The target is a DinB-like domain-containing protein from Deinococcus.

Target sequence: MRMQATPPEATEFPPHYARYVALVGTDDLLAALTGGPDALEALLAGGPPTLGDVSYAPGKWTVKQVLGHLCDSERVFAYRLMRAARGDGTPLPGYDDEAWAAAWDVSGLSVPELLGEFRAVRTASVQLVRHLNGAAWDRTVTANGGVFTVRALAYLIAGHERHHRALLRERYLPG

Starting minibinder sequence: SEKFIKMTKDTIEEAKDENPGFYNQDFLHKLLAHLQNGGDISEKQEAKLRKLYEKYVVENRRRR

All structures and outcomes here are computed, not measured, and each effect comes from comparing predicted interfaces.

The first mutant is K16→R/D26→N. Binder K16 makes a backbone hydrogen bond with target R19, while binder D26 hydrogen-bonds to target H16, Y17 and N144. The predicted outcome is a loss of affinity relative to the starting design, which remains the current lead. No reliable binding arrangement emerges. The aspartate's charge may matter, but either swap could be responsible.

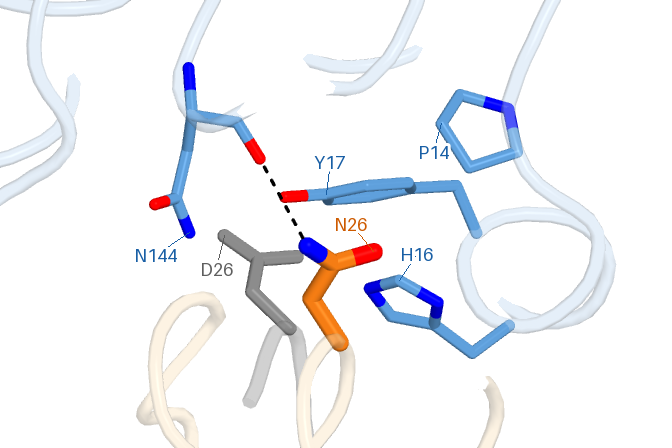
D26→N near target H16, Y17 and N144, with the old side chain gray, the new one orange and target residues blue. Only one of the repeated predictions is pictured each time, with dashes for its possible hydrogen bonds; the description keeps to bonds found in a majority of the models.

D17→L replaces a binder loop residue that forms a salt bridge with target R19. The swap renders the binder less potent in the prediction, and its placement becomes uncertain. Leucine cannot pair with arginine's charge, a likely cause.

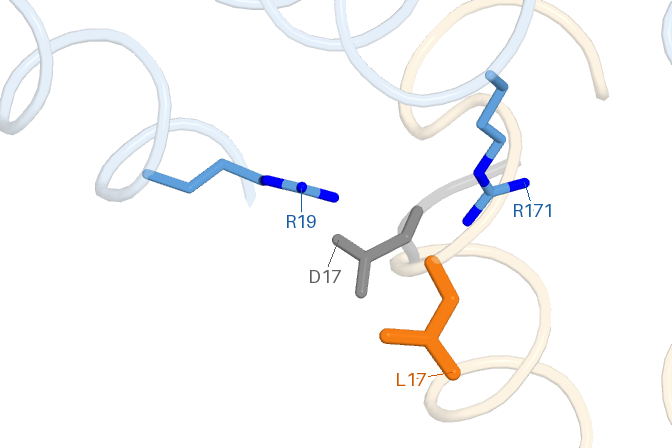
D17→L, laid onto the earlier design's pose, beside target R19 and R171.

D17→Y exchanges the same partner of target R19 for an aromatic residue. Per the model, binding moves downward, with no dependable pose. A ring and hydroxyl apparently cannot substitute for the carboxylate.

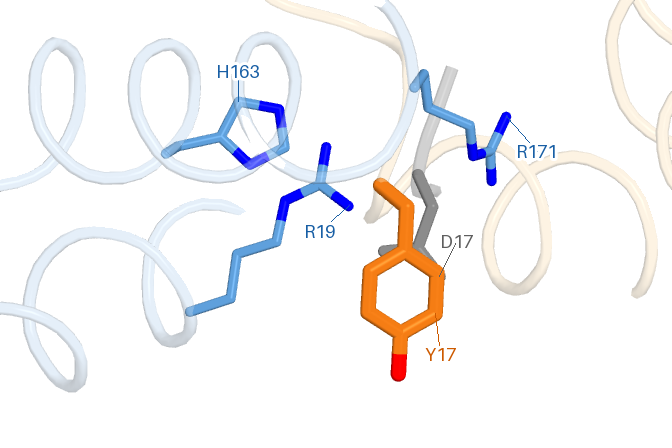
D17→Y with target R19, H163 and R171.

F22→N/D26→L alters the binder's second helix, where F22 rests against target Y17, Y20, F77 and H160, and D26 bonds to target H16, Y17 and N144. The computed binding call is a loss, and the complex is poorly defined. Plausibly, asparagine underfills the aromatic pocket while leucine abandons the hydrogen bonds.

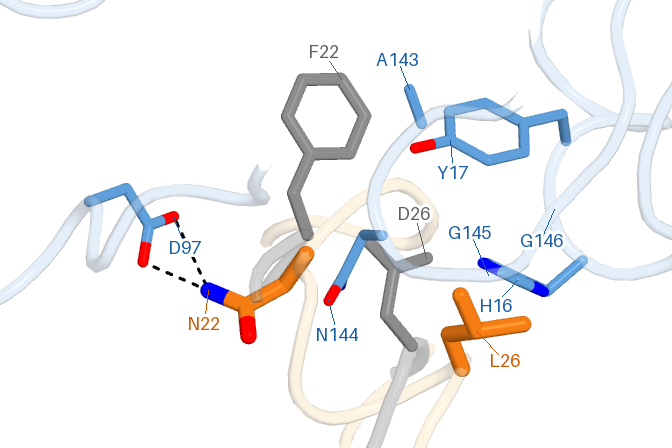
F22→N/D26→L near target H16, Y17, D97 and N144.

K16→D/E18→Q changes binder K16, whose backbone bonds to target R19, and binder E18, which pairs with target K60. Predicted affinity is compromised, and no convincing complex forms. Neutral glutamine cannot keep the salt bridge, though the charge reversal at position 16 may also contribute.

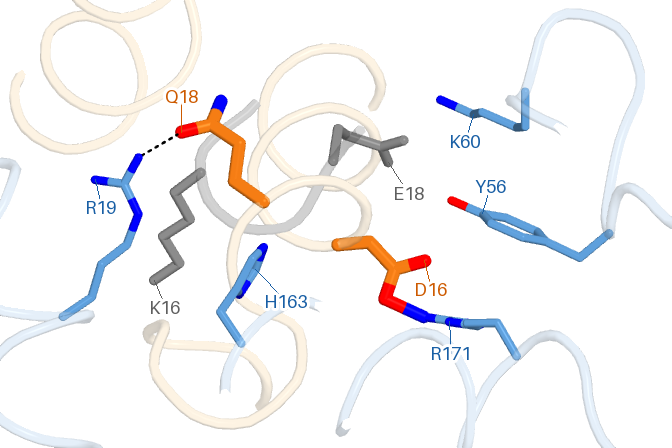
K16→D/E18→Q with target R19, K60 and R171.

D26→P/K55→R involves binder D26, bonded to target H16, Y17 and N144, and binder K55, paired with target E98. After these swaps, the binder is expected to hold on more loosely than the current lead, without a settled position. Arginine conserves the charge, so suspicion falls on proline, which lacks the carboxylate and can distort a helix.

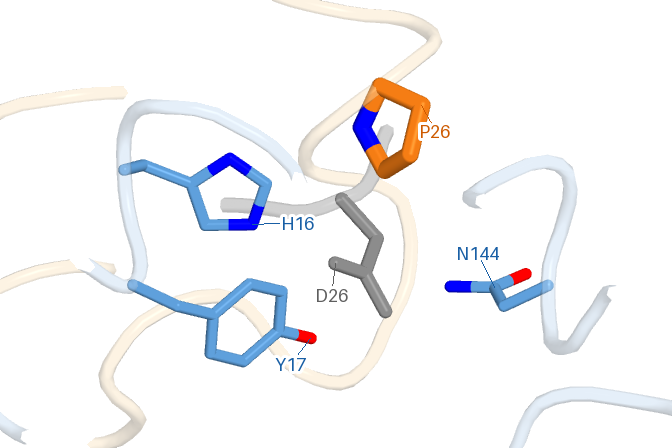
D26→P near target H16, Y17 and N144.

D17→W/F22→A/Y56→R touches the binder's salt bridge to target R19, its ring in the aromatic pocket and its hydrogen bond to target E98, respectively. The predicted outcome is lower affinity, with no trustworthy arrangement. Losing the charge or emptying the pocket could each suffice.

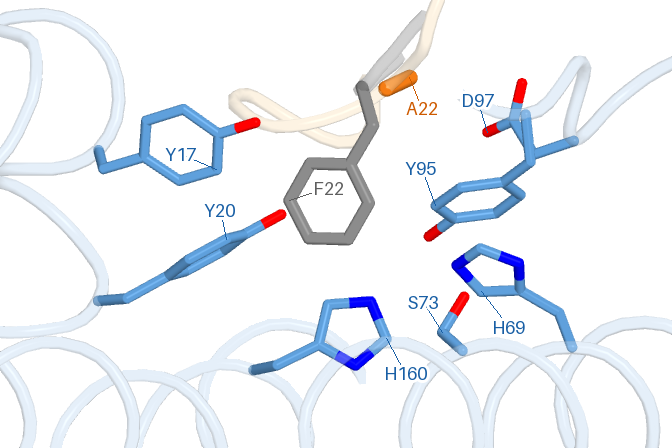
F22→A amid target Y17, Y20, H69 and H160.

Y56→M alone replaces the binder tyrosine that hydrogen-bonds to target E98. It renders the modelled binder less potent and leaves its docking unresolved. The hydroxyl may be needed, or the ring may support the binder's own fold.

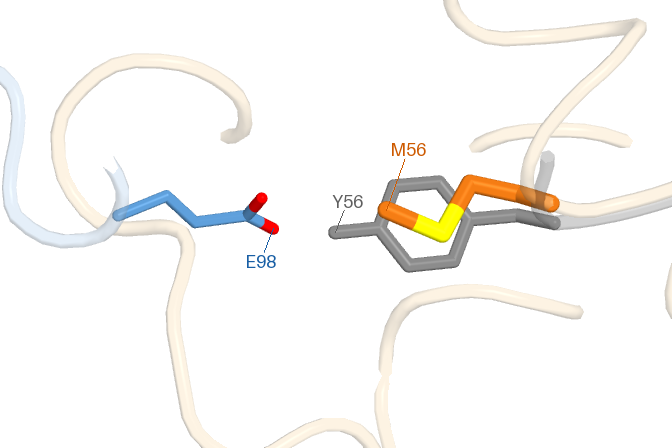
Binder Y56→M beside target E98.

E18→Q/Y23→D affects binder E18, the partner of target K60, and binder Y23, which lies against target Y95 and D96. Per the model, binding declines, and no pose is credible. The lost salt bridge is one suspect, and a short acid placed near target D96 is another.

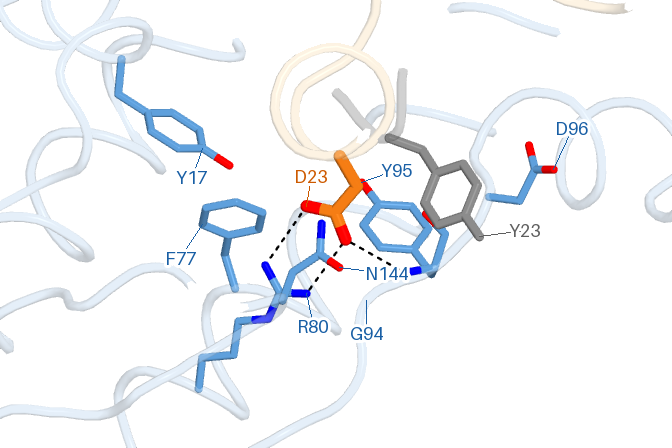
Y23→D near target R80, Y95 and D96.

Q25→L changes a binder residue that only grazes target H16. The predicted binding call is a loss, with the binder's location in doubt. So marginal a contact does not explain this result.

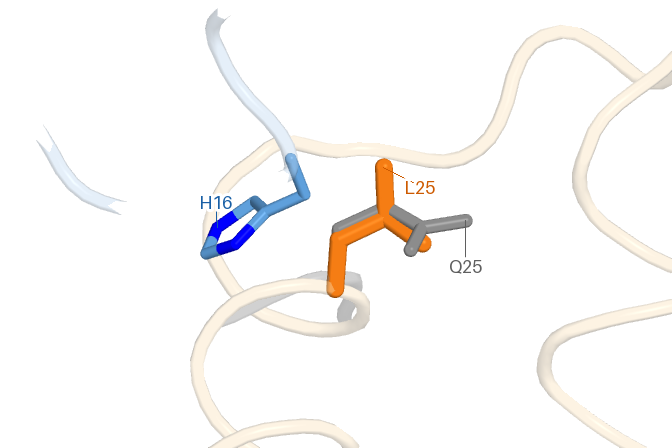
Q25→L beside target H16.

K30→R modifies a binder lysine that hydrogen-bonds to target N144, including its backbone. Predicted affinity is improved, and the mutant becomes the current lead. Arginine keeps the backbone bond and lies against target N144 and G145, while binder P20, F22 and D26 gain packing. Its broad guanidinium group probably covers this target loop better while still donating hydrogen bonds.

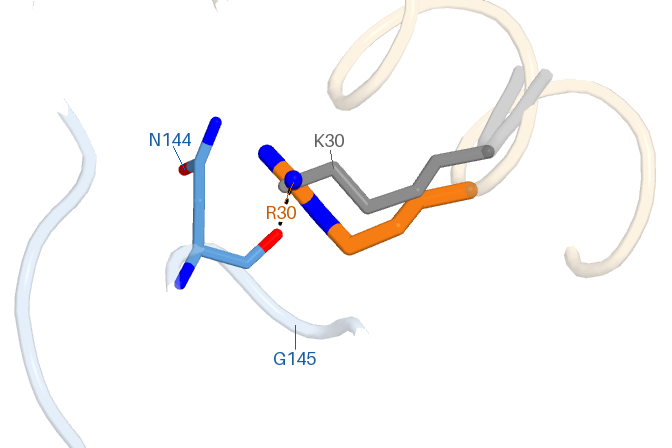
K30→R with target N144 and G145.

N19→E/K48→R changes binder N19, which leans on target W61, and binder K48, which has no persistent target contact. After these swaps, the binder is predicted to hold on more tightly, and both carry forward. Binder E19 hydrogen-bonds to target H163 and packs against L167, and binder E18 and G21 gain backbone bonds, although P20 loses packing. Binder R48 makes no lasting contact here, which suggests, without proving, that the glutamate matters more.

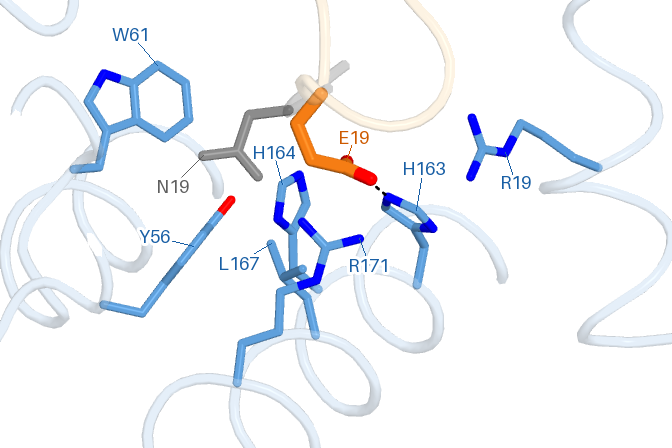
N19→E near target W61, H163 and L167.

E19→L replaces that binder glutamate, with its bond to target H163 and packing on L167. The predicted outcome is a drop in affinity. Leucine nestles against target W61, H164 and L167, but the H163 bond and the new backbone bonds of binder E18 and G21 disappear. Hydrophobic contact seems a poor trade for a polar group here.

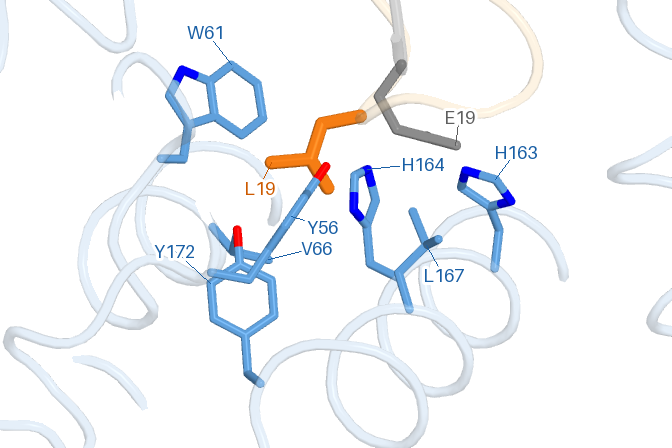
E19→L with target W61, H163, H164 and L167.

E18→N/D26→R/K55→E alters the binder's links to target K60, to the H16, Y17 and N144 cluster, and to E98, respectively. The swaps render the binder far less potent in the prediction, and no clear pose survives. Removing one charge and reversing two probably spoils electrostatic complementarity, though their shares cannot be separated.

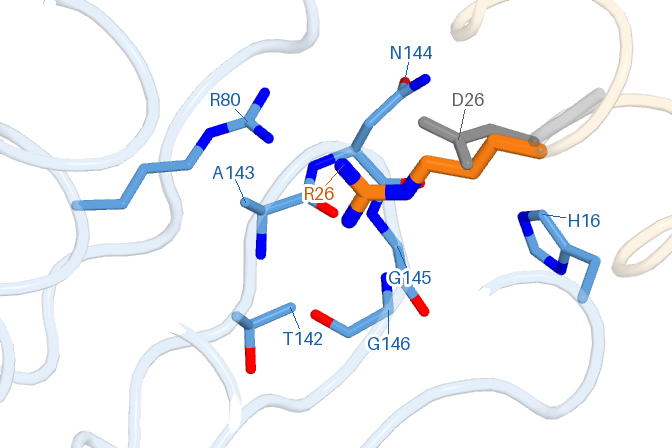
D26→R, laid onto the earlier design's pose, near target H16, R80 and N144.

E19→D/P20→M/Y23→E changes binder E19, which contacts target H163 and L167; P20, which brushes target E98; and Y23, which covers target G94, Y95 and D96. Per the model, binding moves sharply upward, making this mutant the current lead. The pose shifts. Binder D19 packs against target Y56, K60 and W61 and hydrogen-bonds to the W61 backbone, while M20 only skims target H163 and H164. Binder E23 forms a salt bridge with target R80 and keeps its backbone bond to D97, and binder D17 regains its bridge to target R19. The better-placed acids are a plausible cause, but no swap is isolated.

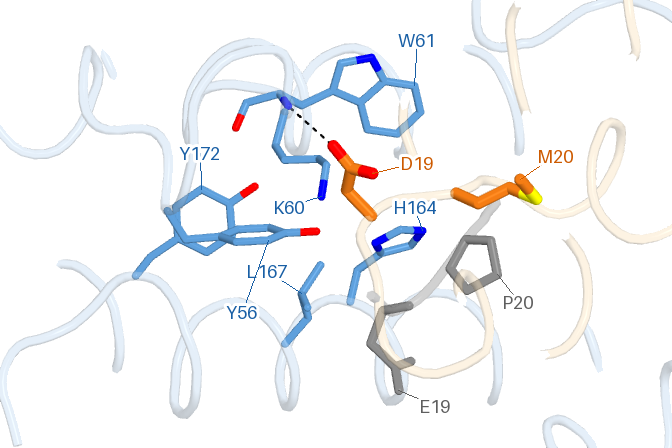
E19→D/P20→M, with the old binder laid onto the new pose, near target Y56, K60 and W61.

G21→V adds a side chain to a binder loop residue in faint contact with target W61, H69, D97 and H164. The computed binding call is a large loss. Valine presses against target Y20, H160 and H163, while binder F22 and E23 lose their backbone bonds to target D97. The branched side chain likely pushes this segment out of position.

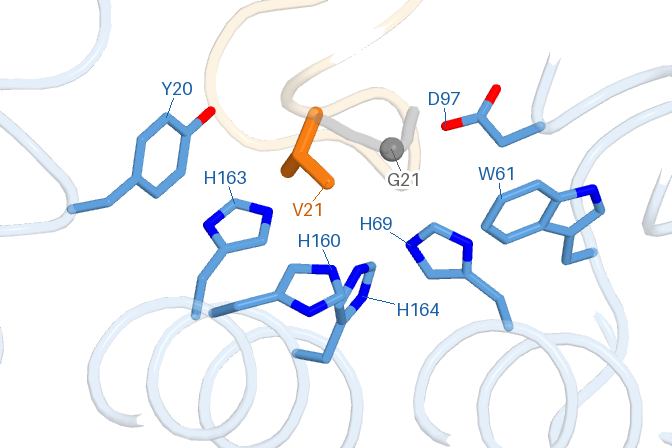
G21→V amid target Y20, D97, H160 and H163.

H29→Y exchanges the binder ring resting on target H16. Predicted affinity is essentially unaltered, and the current lead stands. Tyrosine makes the same contact, so either ring seems adequate.

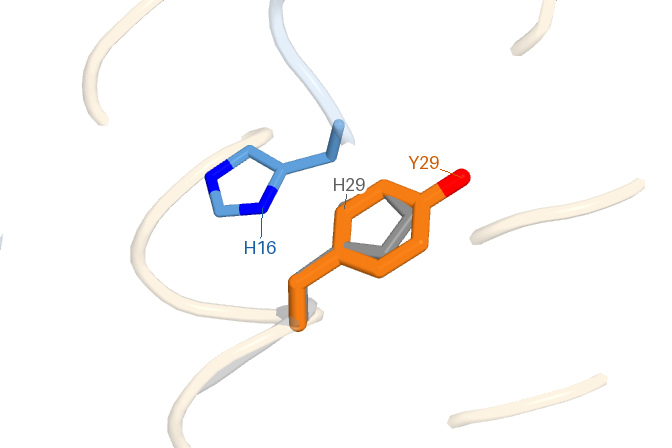
H29→Y beside target H16.

E23→Y/R48→K restores two original binder residues. In the current lead, E23 pairs with target R80, and R48 now forms a salt bridge with target D96 and bonds to the Y95 backbone. After these swaps, the binder is expected to hold on much more loosely. Tyrosine packs against target Y95 and D96, lysine finds no stable partner, and binder N24 loses its bonds to target D96 and D97. The two missing salt bridges probably account for much of the decline.

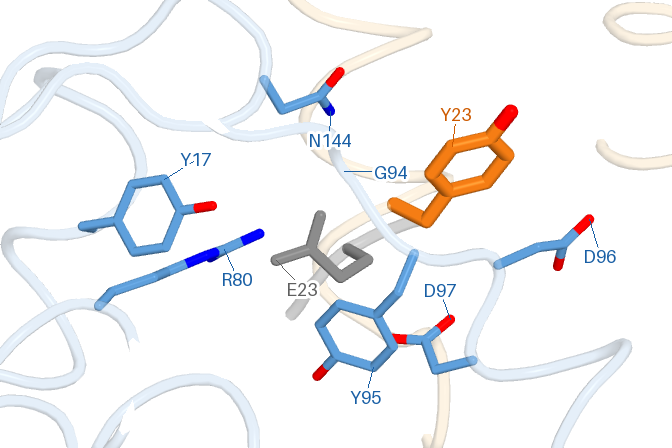
E23→Y near target R80, Y95 and D96.

R30→Y/L52→I changes binder R30, which bonds to the backbone of target N144 and G145, and binder L52, which has no regular target contact. The predicted outcome is a large loss of affinity. Neither new residue engages the target consistently, and binder D17 and E18 lose contacts with target R19 and Y56. Tyrosine probably cannot reproduce arginine's hold on the loop, although isoleucine could also disturb the binder's fold.

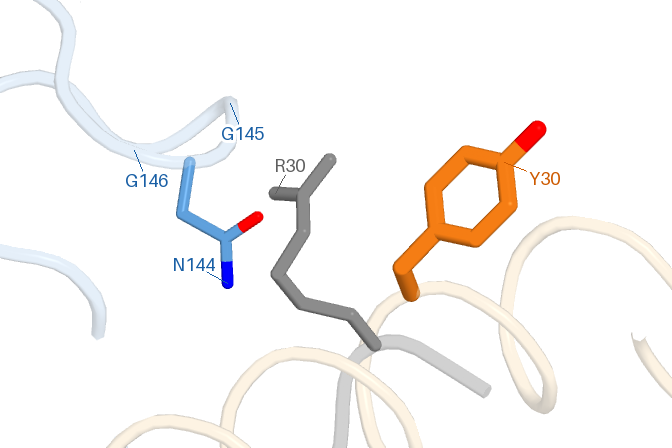
R30→Y with target N144, G145 and G146.

The best design overall carries N19→D/P20→M/Y23→E/K30→R/K48→R, and its confidently modelled interface is predicted to bind far better than the starting one.

Final sequence: SEKFIKMTKDTIEEAKDEDMGFENQDFLHRLLAHLQNGGDISEKQEARLRKLYEKYVVENRRRR

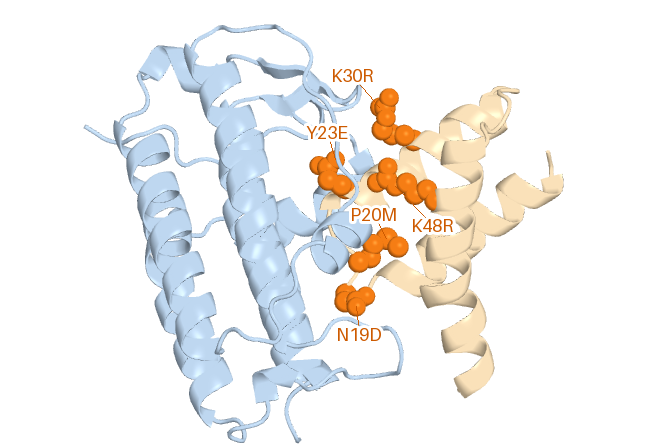
The final complex, with the target pale blue, the binder pale orange and the side chains that differ from the start as orange spheres.

Against this target, the predictions favor an aromatic anchor surrounded by matched charges and hydrogen bonds. Binder F22 fills the pocket of target Y17, Y20, F77, L156 and H160, and glycine at binder position 21 appears to let the adjoining backbone reach target D97. Acids at binder positions 17 to 19 suit the surface around target R19, K60, W61 and R171. Binder E23 meets target R80, and binder D26 bonds to target H16 and N144. Arginine is favored at binder position 30 for the target's N144–G145 loop, while binder R48 and K55 complement target D96 and E98.

The predictions also favor keeping binder Q25 and Y56, and accept histidine or tyrosine at position 29. They argue against hydrophobic replacements at binder positions 17 and 19 and added bulk at 21. Less certainly, because these swaps come only in combination, they disfavor shrinking F22 or removing the charges at 18, 23, 26 and 30.